The starting design was a 94-residue minibinder that lay against a bacterial [ribosomal protein bS18]-alanine N-acetyltransferase, mainly along the binder's fourth helix.

Target sequence: MVKVEYEITEMREGDLDEIVEIECVSGLSHWGRETYKRELMSNPSSIMLVARNLNGFGDRKILAFLASWVVADEMHINNIATHPDFRRCGIAGELLSEGLAIGRMYGAQFCILEVRLSNLPAQRLYSKMGFTVVGRRNSYYANPIEDALVMRKTF

Starting binder: SNEELAELYKSLRKQLAEFLELAEKGGYPAGISLEAIFDFFSSMAGGEYTDEELDEEVDAFYIENGIPPAEADYHKKIVKAILKQFLRKVAEIQ

Predicted starting complex, target first:
Amino acid sequence: MVKVEYEITEMREGDLDEIVEIECVSGLSHWGRETYKRELMSNPSSIMLVARNLNGFGDRKILAFLASWVVADEMHINNIATHPDFRRCGIAGELLSEGLAIGRMYGAQFCILEVRLSNLPAQRLYSKMGFTVVGRRNSYYANPIEDALVMRKTF
Amino acid sequence: SNEELAELYKSLRKQLAEFLELAEKGGYPAGISLEAIFDFFSSMAGGEYTDEELDEEVDAFYIENGIPPAEADYHKKIVKAILKQFLRKVAEIQ
Repeated sequence: MVKVEYEITEMREGDLDEIVEIECVSGLSHWGRETYKRELMSNPSSIMLVARNLNGFGDRKILAFLASWVVADEMHINNIATHPDFRRCGIAGELLSEGLAIGRMYGAQFCILEVRLSNLPAQRLYSKMGFTVVGRRNSYYANPIEDALVMRKTF
Repeated sequence: SNEELAELYKSLRKQLAEFLELAEKGGYPAGISLEAIFDFFSSMAGGEYTDEELDEEVDAFYIENGIPPAEADYHKKIVKAILKQFLRKVAEIQ
């Protein structure tokens, strides 16, 4: 496993092409470029983070991202993904940890997310971060159709 | 107390107005008035709901307002979050 140097920063509009690429190769429900741009530019309660590669030229600039927002007293993790070539480096855990800290500063008392029933690695990560299952939504995902687990962390 | 509920409803109206302004500015308005959302929340006050029941009620609300819920997913997620907070605060007062 290659050790990767990165820093977590706010997402910028210039990052969106690589973020959409990561979304695509990760098989996530696709928000698409316009939705990410709208959240970044027009939602002051959004928490949009990236892991930036520090290893120099020739490498990808964006290794992973988190898209989330706080509404009322609830934070929602809308998307989190790491480029497949950089998984198992702890990047997703650090992104989530940083996002949760910011969400708490924004006044969130809870954080909630949906995750595919079949996505056991993500479920294990969320469990390690203090999320527990609080519900299940039938046929929540498409392509393929799959139930979601609803997981919640109380701050 | 009735004073606490009045303050909660006043705060809710302000919160909904701010959300609707953000939705319009952000390019995802659903065409639902503040009064329609406010009346919907009021009709649910004092009830206890599972997350699934809240999903069903929110979807029905969007359908009643002529908006397919799948076409307003982002808008309705925000409305649901505000509803959940409102219902918790009502329960705390009562």

On that helix, Tyr74, Lys77, Ile78, Ala81 and Ile82 covered the strand carrying target Trp69 and Val71, while Lys84 and Arg88 formed salt bridges with target Glu74 and Asp73. From helix 3, Asp55 paired with target Arg137. All structures and effects on binding here were computed predictions, not measurements.

## Candidate 1: positions 27 and 81

Mutating binder glycine 27 and alanine 81 to tyrosines was predicted to be damaging. Loop residue Gly27 had grazed target Arg38, and Ala81 had rested on target Val71. The mutant could not be placed reliably. Crowding was plausible, but neither mutation could be blamed alone.

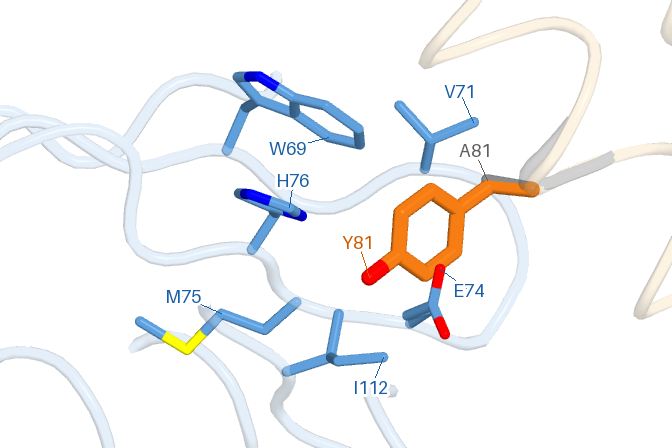
Alanine 81 (gray) to tyrosine (orange), overlaid on the earlier pose near target Trp69, Val71 and Glu74 (blue). In every panel, a dashed line is a polar contact in that particular model; the text follows the consensus of the predictions, so the two can differ.

## Candidate 2: position 52

With glutamate 52 changed to aspartate, computed binding went up. This helix 3 residue had lacked a steady partner. Aspartate lay against target Gly135, hydrogen-bonded to the Arg136 backbone and formed a salt bridge with Arg137, suggesting that the shorter acid fitted this strand better. This became the working design.

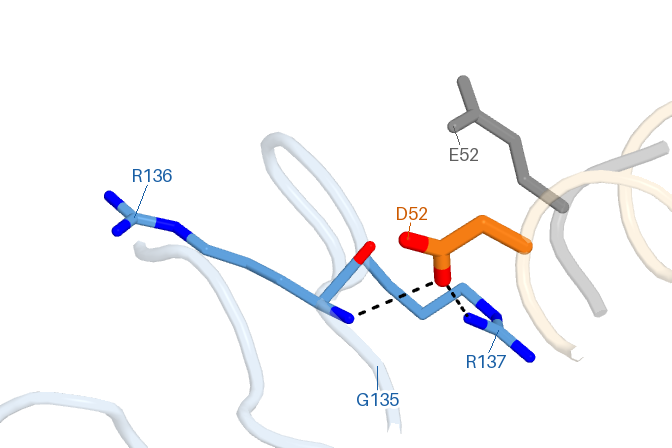
Glutamate 52 to aspartate beside target Gly135, Arg136 and Arg137.

## Candidate 3: positions 81 and 88

Alanine 81 to valine with arginine 88 to lysine ranked far lower, with no dependable pose. Ala81 had nestled against target Val71 and Glu74, while Arg88 had engaged target Asp73 and Phe110. Valine's branching, lysine's shorter reach or both might have been responsible.

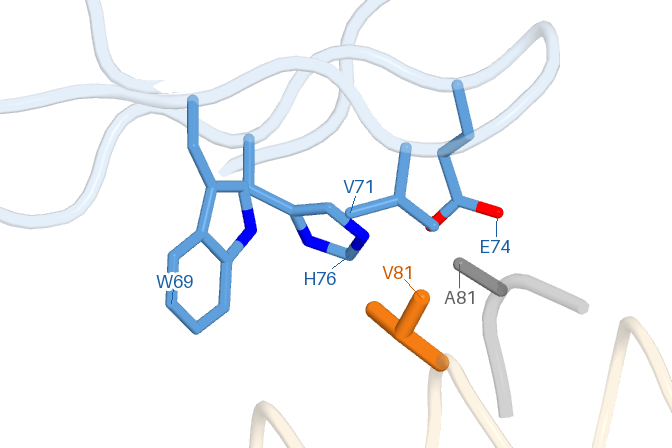
Alanine 81 to valine near target Trp69, Val71, Glu74 and His76.

## Candidate 4: position 52

The predicted effect of aspartate 52 to asparagine was negative. The neutral amide only skimmed target Arg136 and Arg137, giving up the backbone hydrogen bond and salt bridge, and binder Lys77 lost its bond to target Tyr140. Since the side chains are similar in size, charge probably mattered.

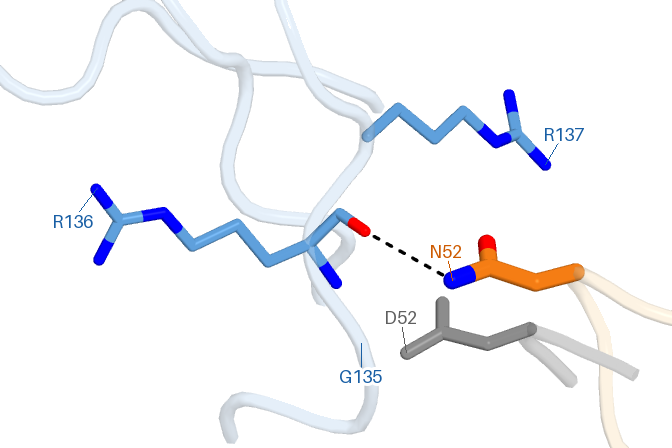
Aspartate 52 to asparagine beside target Gly135, Arg136 and Arg137.

## Candidate 5: position 51

Changing aspartate 51 to glutamate sent computed binding sharply up. This helix 3 residue traded a salt bridge with target Arg137 for packing against target Val134 and Val150, perhaps helped by its extra methylene. Binder Asp59 gained a bridge to that arginine as Asp52 lost its own. The working design now carried Glu51 and Asp52.

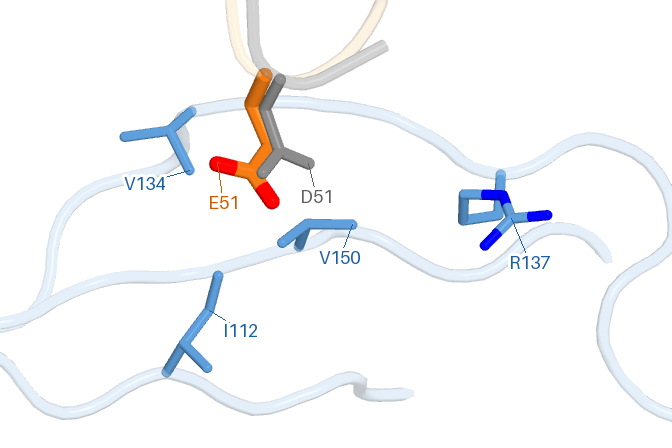
Aspartate 51 to glutamate among target Val134, Arg137 and Val150.

## Candidate 6: position 52

Aspartate 52 to leucine was predicted to be highly damaging. Leucine's side chain cannot hydrogen-bond, and it merely brushed target Arg136. Binder Glu51 also left target Val150 and approached the like-charged target Glu74, suggesting that the disturbance spread.

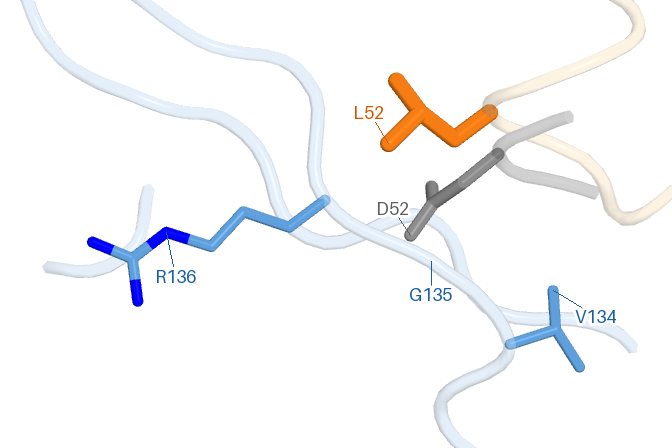
Aspartate 52 to leucine near target Val134, Gly135 and Arg136.

## Candidate 7: position 73

Mutating binder aspartate 73 to proline lowered computed binding. This helix 4 position lost its packing and hydrogen bond with target Tyr140, and binder Lys77 lost its bond to the same tyrosine. Proline's rigid backbone may have shifted the helix.

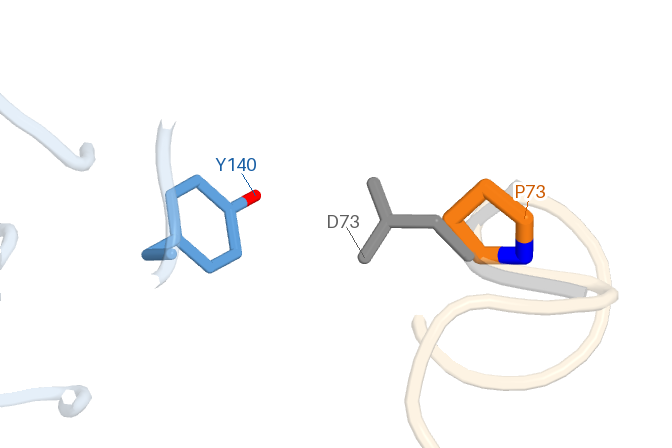
Aspartate 73 to proline beside target Tyr140.

## Candidate 8: position 60

Alanine 60 to lysine was predicted to be tolerated, ranking about the same. Neither side chain made steady contact with the target from this spot on helix 3, which likely explained the indifference. The working design kept alanine.

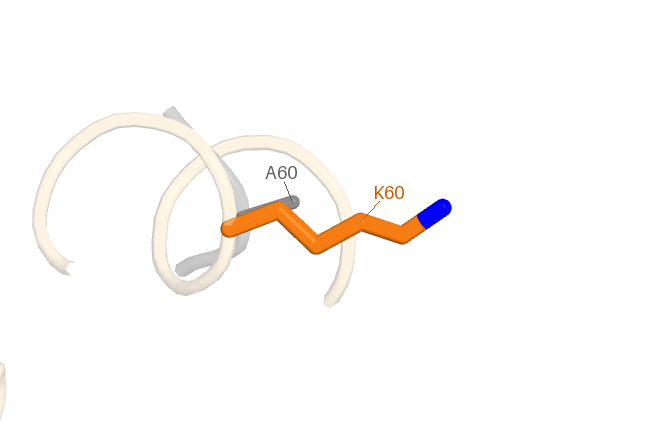
Alanine 60 to lysine, with no target residue close enough to draw.

## Candidate 9: position 52

Returning aspartate 52 to glutamate, now alongside Glu51, ranked lower. Both acids touched target Gly135 and hydrogen-bonded to the Arg136 backbone, so the contacts did not explain the preference.

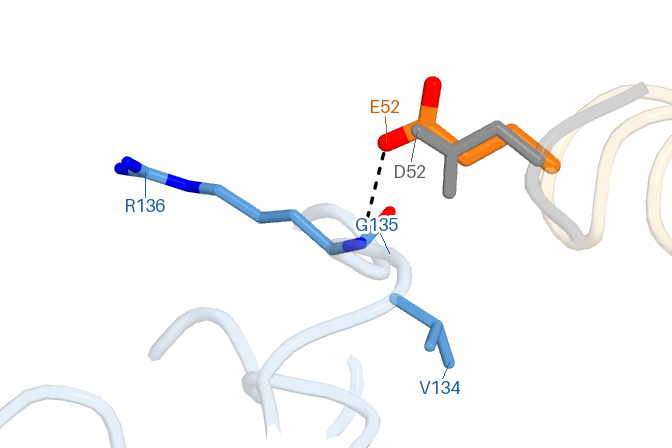
Aspartate 52 to glutamate beside target Val134, Gly135 and Arg136.

## Candidate 10: positions 73 and 74

The candidate combining aspartate 73 to isoleucine and tyrosine 74 to methionine was predicted to bind more weakly. Tyr74 had packed against target Trp31, Glu39 and Trp69 and hydrogen-bonded to Glu39; methionine kept only Trp69. Binder positions 73 and 77 also lost their hydrogen bonds to target Tyr140. Shedding polar contacts may have hurt, though the mutations' effects could not be separated.

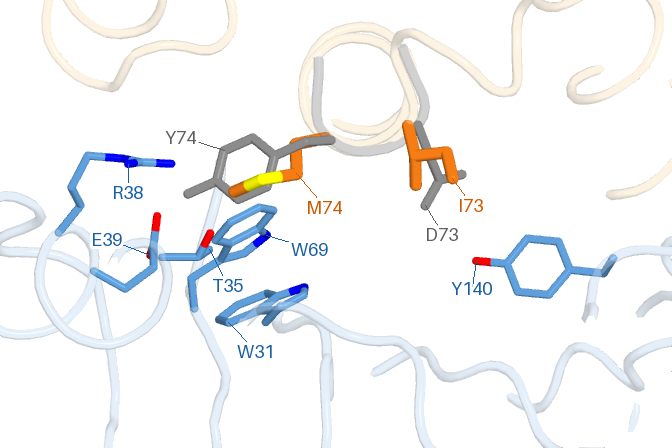
Aspartate 73 to isoleucine and tyrosine 74 to methionine near target Trp31, Glu39, Trp69 and Tyr140.

## Candidate 11: position 77

Computed binding went down when lysine 77 became glycine. Lysine had laid its long chain against target Trp69 and His76, while its charged tip paired with target Glu114 and hydrogen-bonded to Tyr140. Glycine kept only a glancing contact with Trp69, and its flexibility may also have loosened helix 4.

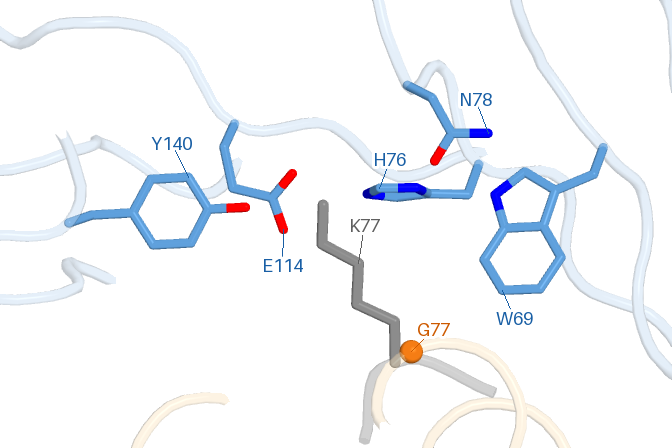
Lysine 77 to glycine among target Trp69, His76, Glu114 and Tyr140.

## Candidate 12: positions 15 and 51

Together, glutamine 15 to aspartate and glutamate 51 to leucine had a strongly negative predicted effect. Gln15, on helix 1, had hardly reached target Ala72, whereas Glu51 had packed against target Val134 and Val150. That made position 51 the likelier cause, but a double mutant with an uncertain pose could not settle it.

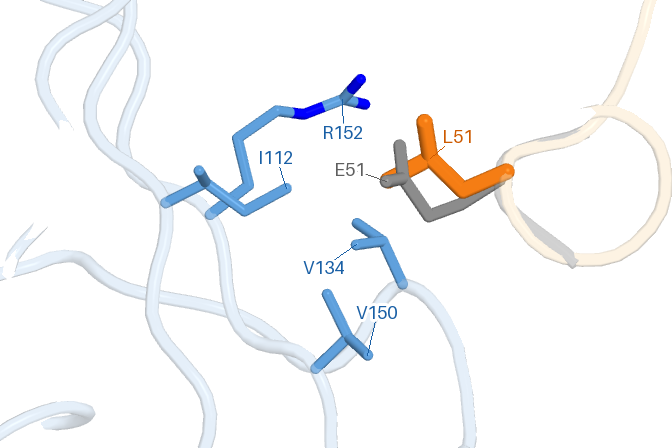
Glutamate 51 to leucine, overlaid on the earlier pose near target Val134, Val150 and Arg152.

## Candidate 13: positions 26 and 74

Glycine 26 to leucine with tyrosine 74 to glutamine was predicted to be advantageous. On helix 1, Leu26 preserved a backbone hydrogen bond to target Arg38 and added packing against target Ser42 and Asn43. Gln74 stayed against target Trp31 and hydrogen-bonded to target Trp69 and Asn78, while binder Tyr28 took over the bond to target Glu39. Either the added packing or the amide's bonds could have helped, and both mutations joined the working design.

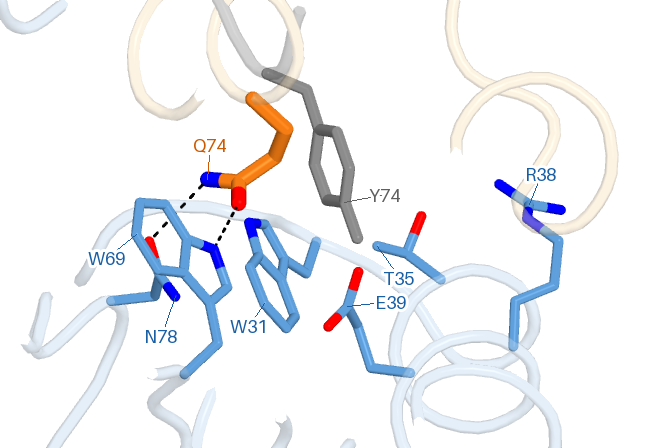
Tyrosine 74 to glutamine among target Trp31, Glu39, Trp69 and Asn78.

## Candidate 14: position 78

With isoleucine 78 mutated to methionine, the binder was predicted to bind more tightly. Both side chains covered target Trp69 and Val71, but new packing appeared elsewhere: binder Leu22, Leu26 and Tyr28 met target Asn43, Glu39 and Thr35, respectively. Flexible, unbranched methionine may have let helix 1 and its loop settle closer. It was carried forward.

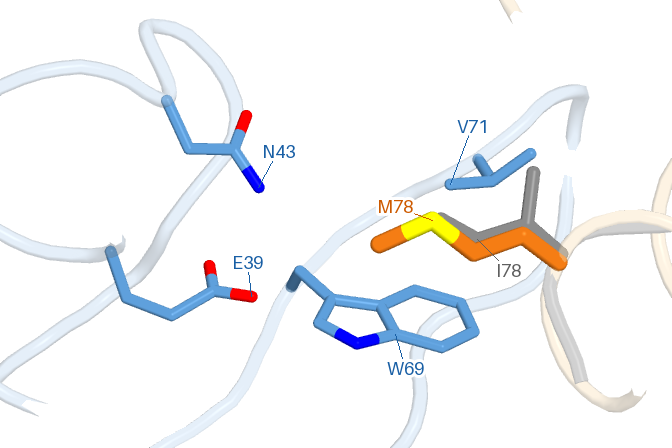
Isoleucine 78 to methionine near target Glu39, Asn43, Trp69 and Val71.

## Candidate 15: position 29

Proline 29 to aspartate left computed binding essentially unchanged. This loop position had no lasting target contact either way, so the new charge apparently found no partner. Proline stayed.

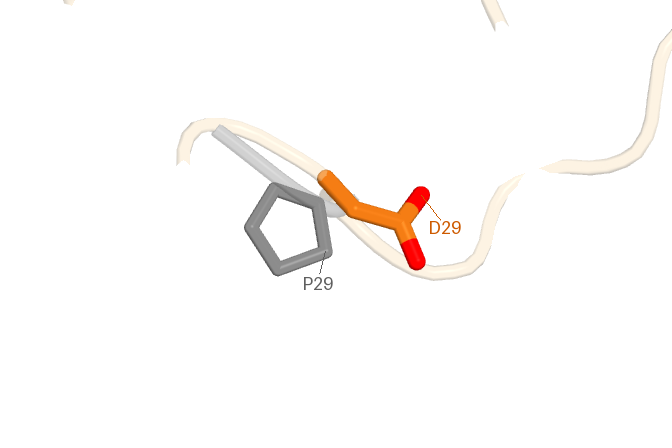
Proline 29 to aspartate, with no target residue near enough to show.

## Candidate 16: position 73

Binder aspartate 73 to glutamine ranked about level and was not kept. Glutamine scarcely reached target Tyr140, so aspartate's hydrogen bond seemed dispensable. Binder Lys77 retained its own bond to Tyr140, which may have distinguished this candidate from those with proline or isoleucine here.

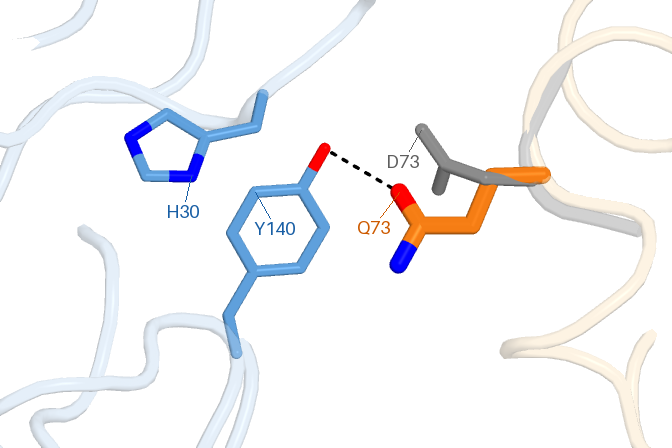
Aspartate 73 to glutamine near target His30 and Tyr140.

## What the predictions favored

The best design was candidate 14, which ranked far higher than the start and carried Leu26, Glu51, Asp52, Gln74 and Met78.

Final binder: SNEELAELYKSLRKQLAEFLELAEKLGYPAGISLEAIFDFFSSMAGGEYTEDELDEEVDAFYIENGIPPAEADQHKKMVKAILKQFLRKVAEIQ

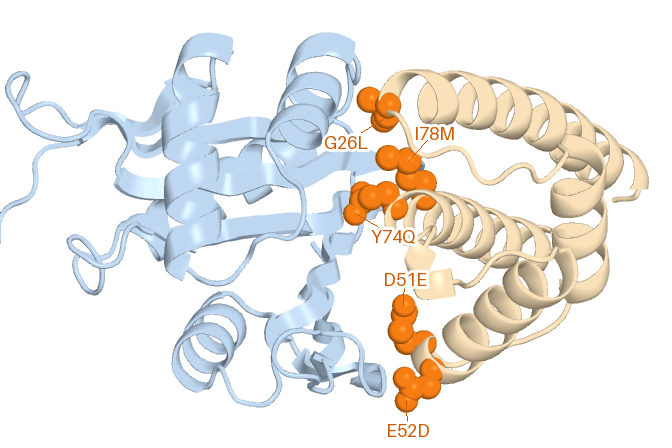
The final complex, with the target pale blue, the binder pale orange and side chains that differ from the start as orange spheres.

On helix 3, the predictions favored acids of particular lengths: glutamate at 51 against target Val134 and Val150, and aspartate at 52 by the target Arg136 backbone. Binder Asp55 and Asp59 paired with target Arg137.

On helix 4, they favored methionine at 78 over target Trp69 and Val71, and lysine at 77 reaching target Glu114 and Tyr140. Small Ala81 and charged Arg88 looked worth preserving, though they were changed only in double mutants. Hydrophobic Leu26 and polar Gln74 were favored as a pair.

The predictions argued against a neutral or longer side chain at 52, proline at 73, glycine at 77 and, less certainly, extra bulk at 81. Away from the interface, positions 29 and 60 accepted a charge without predicted gain.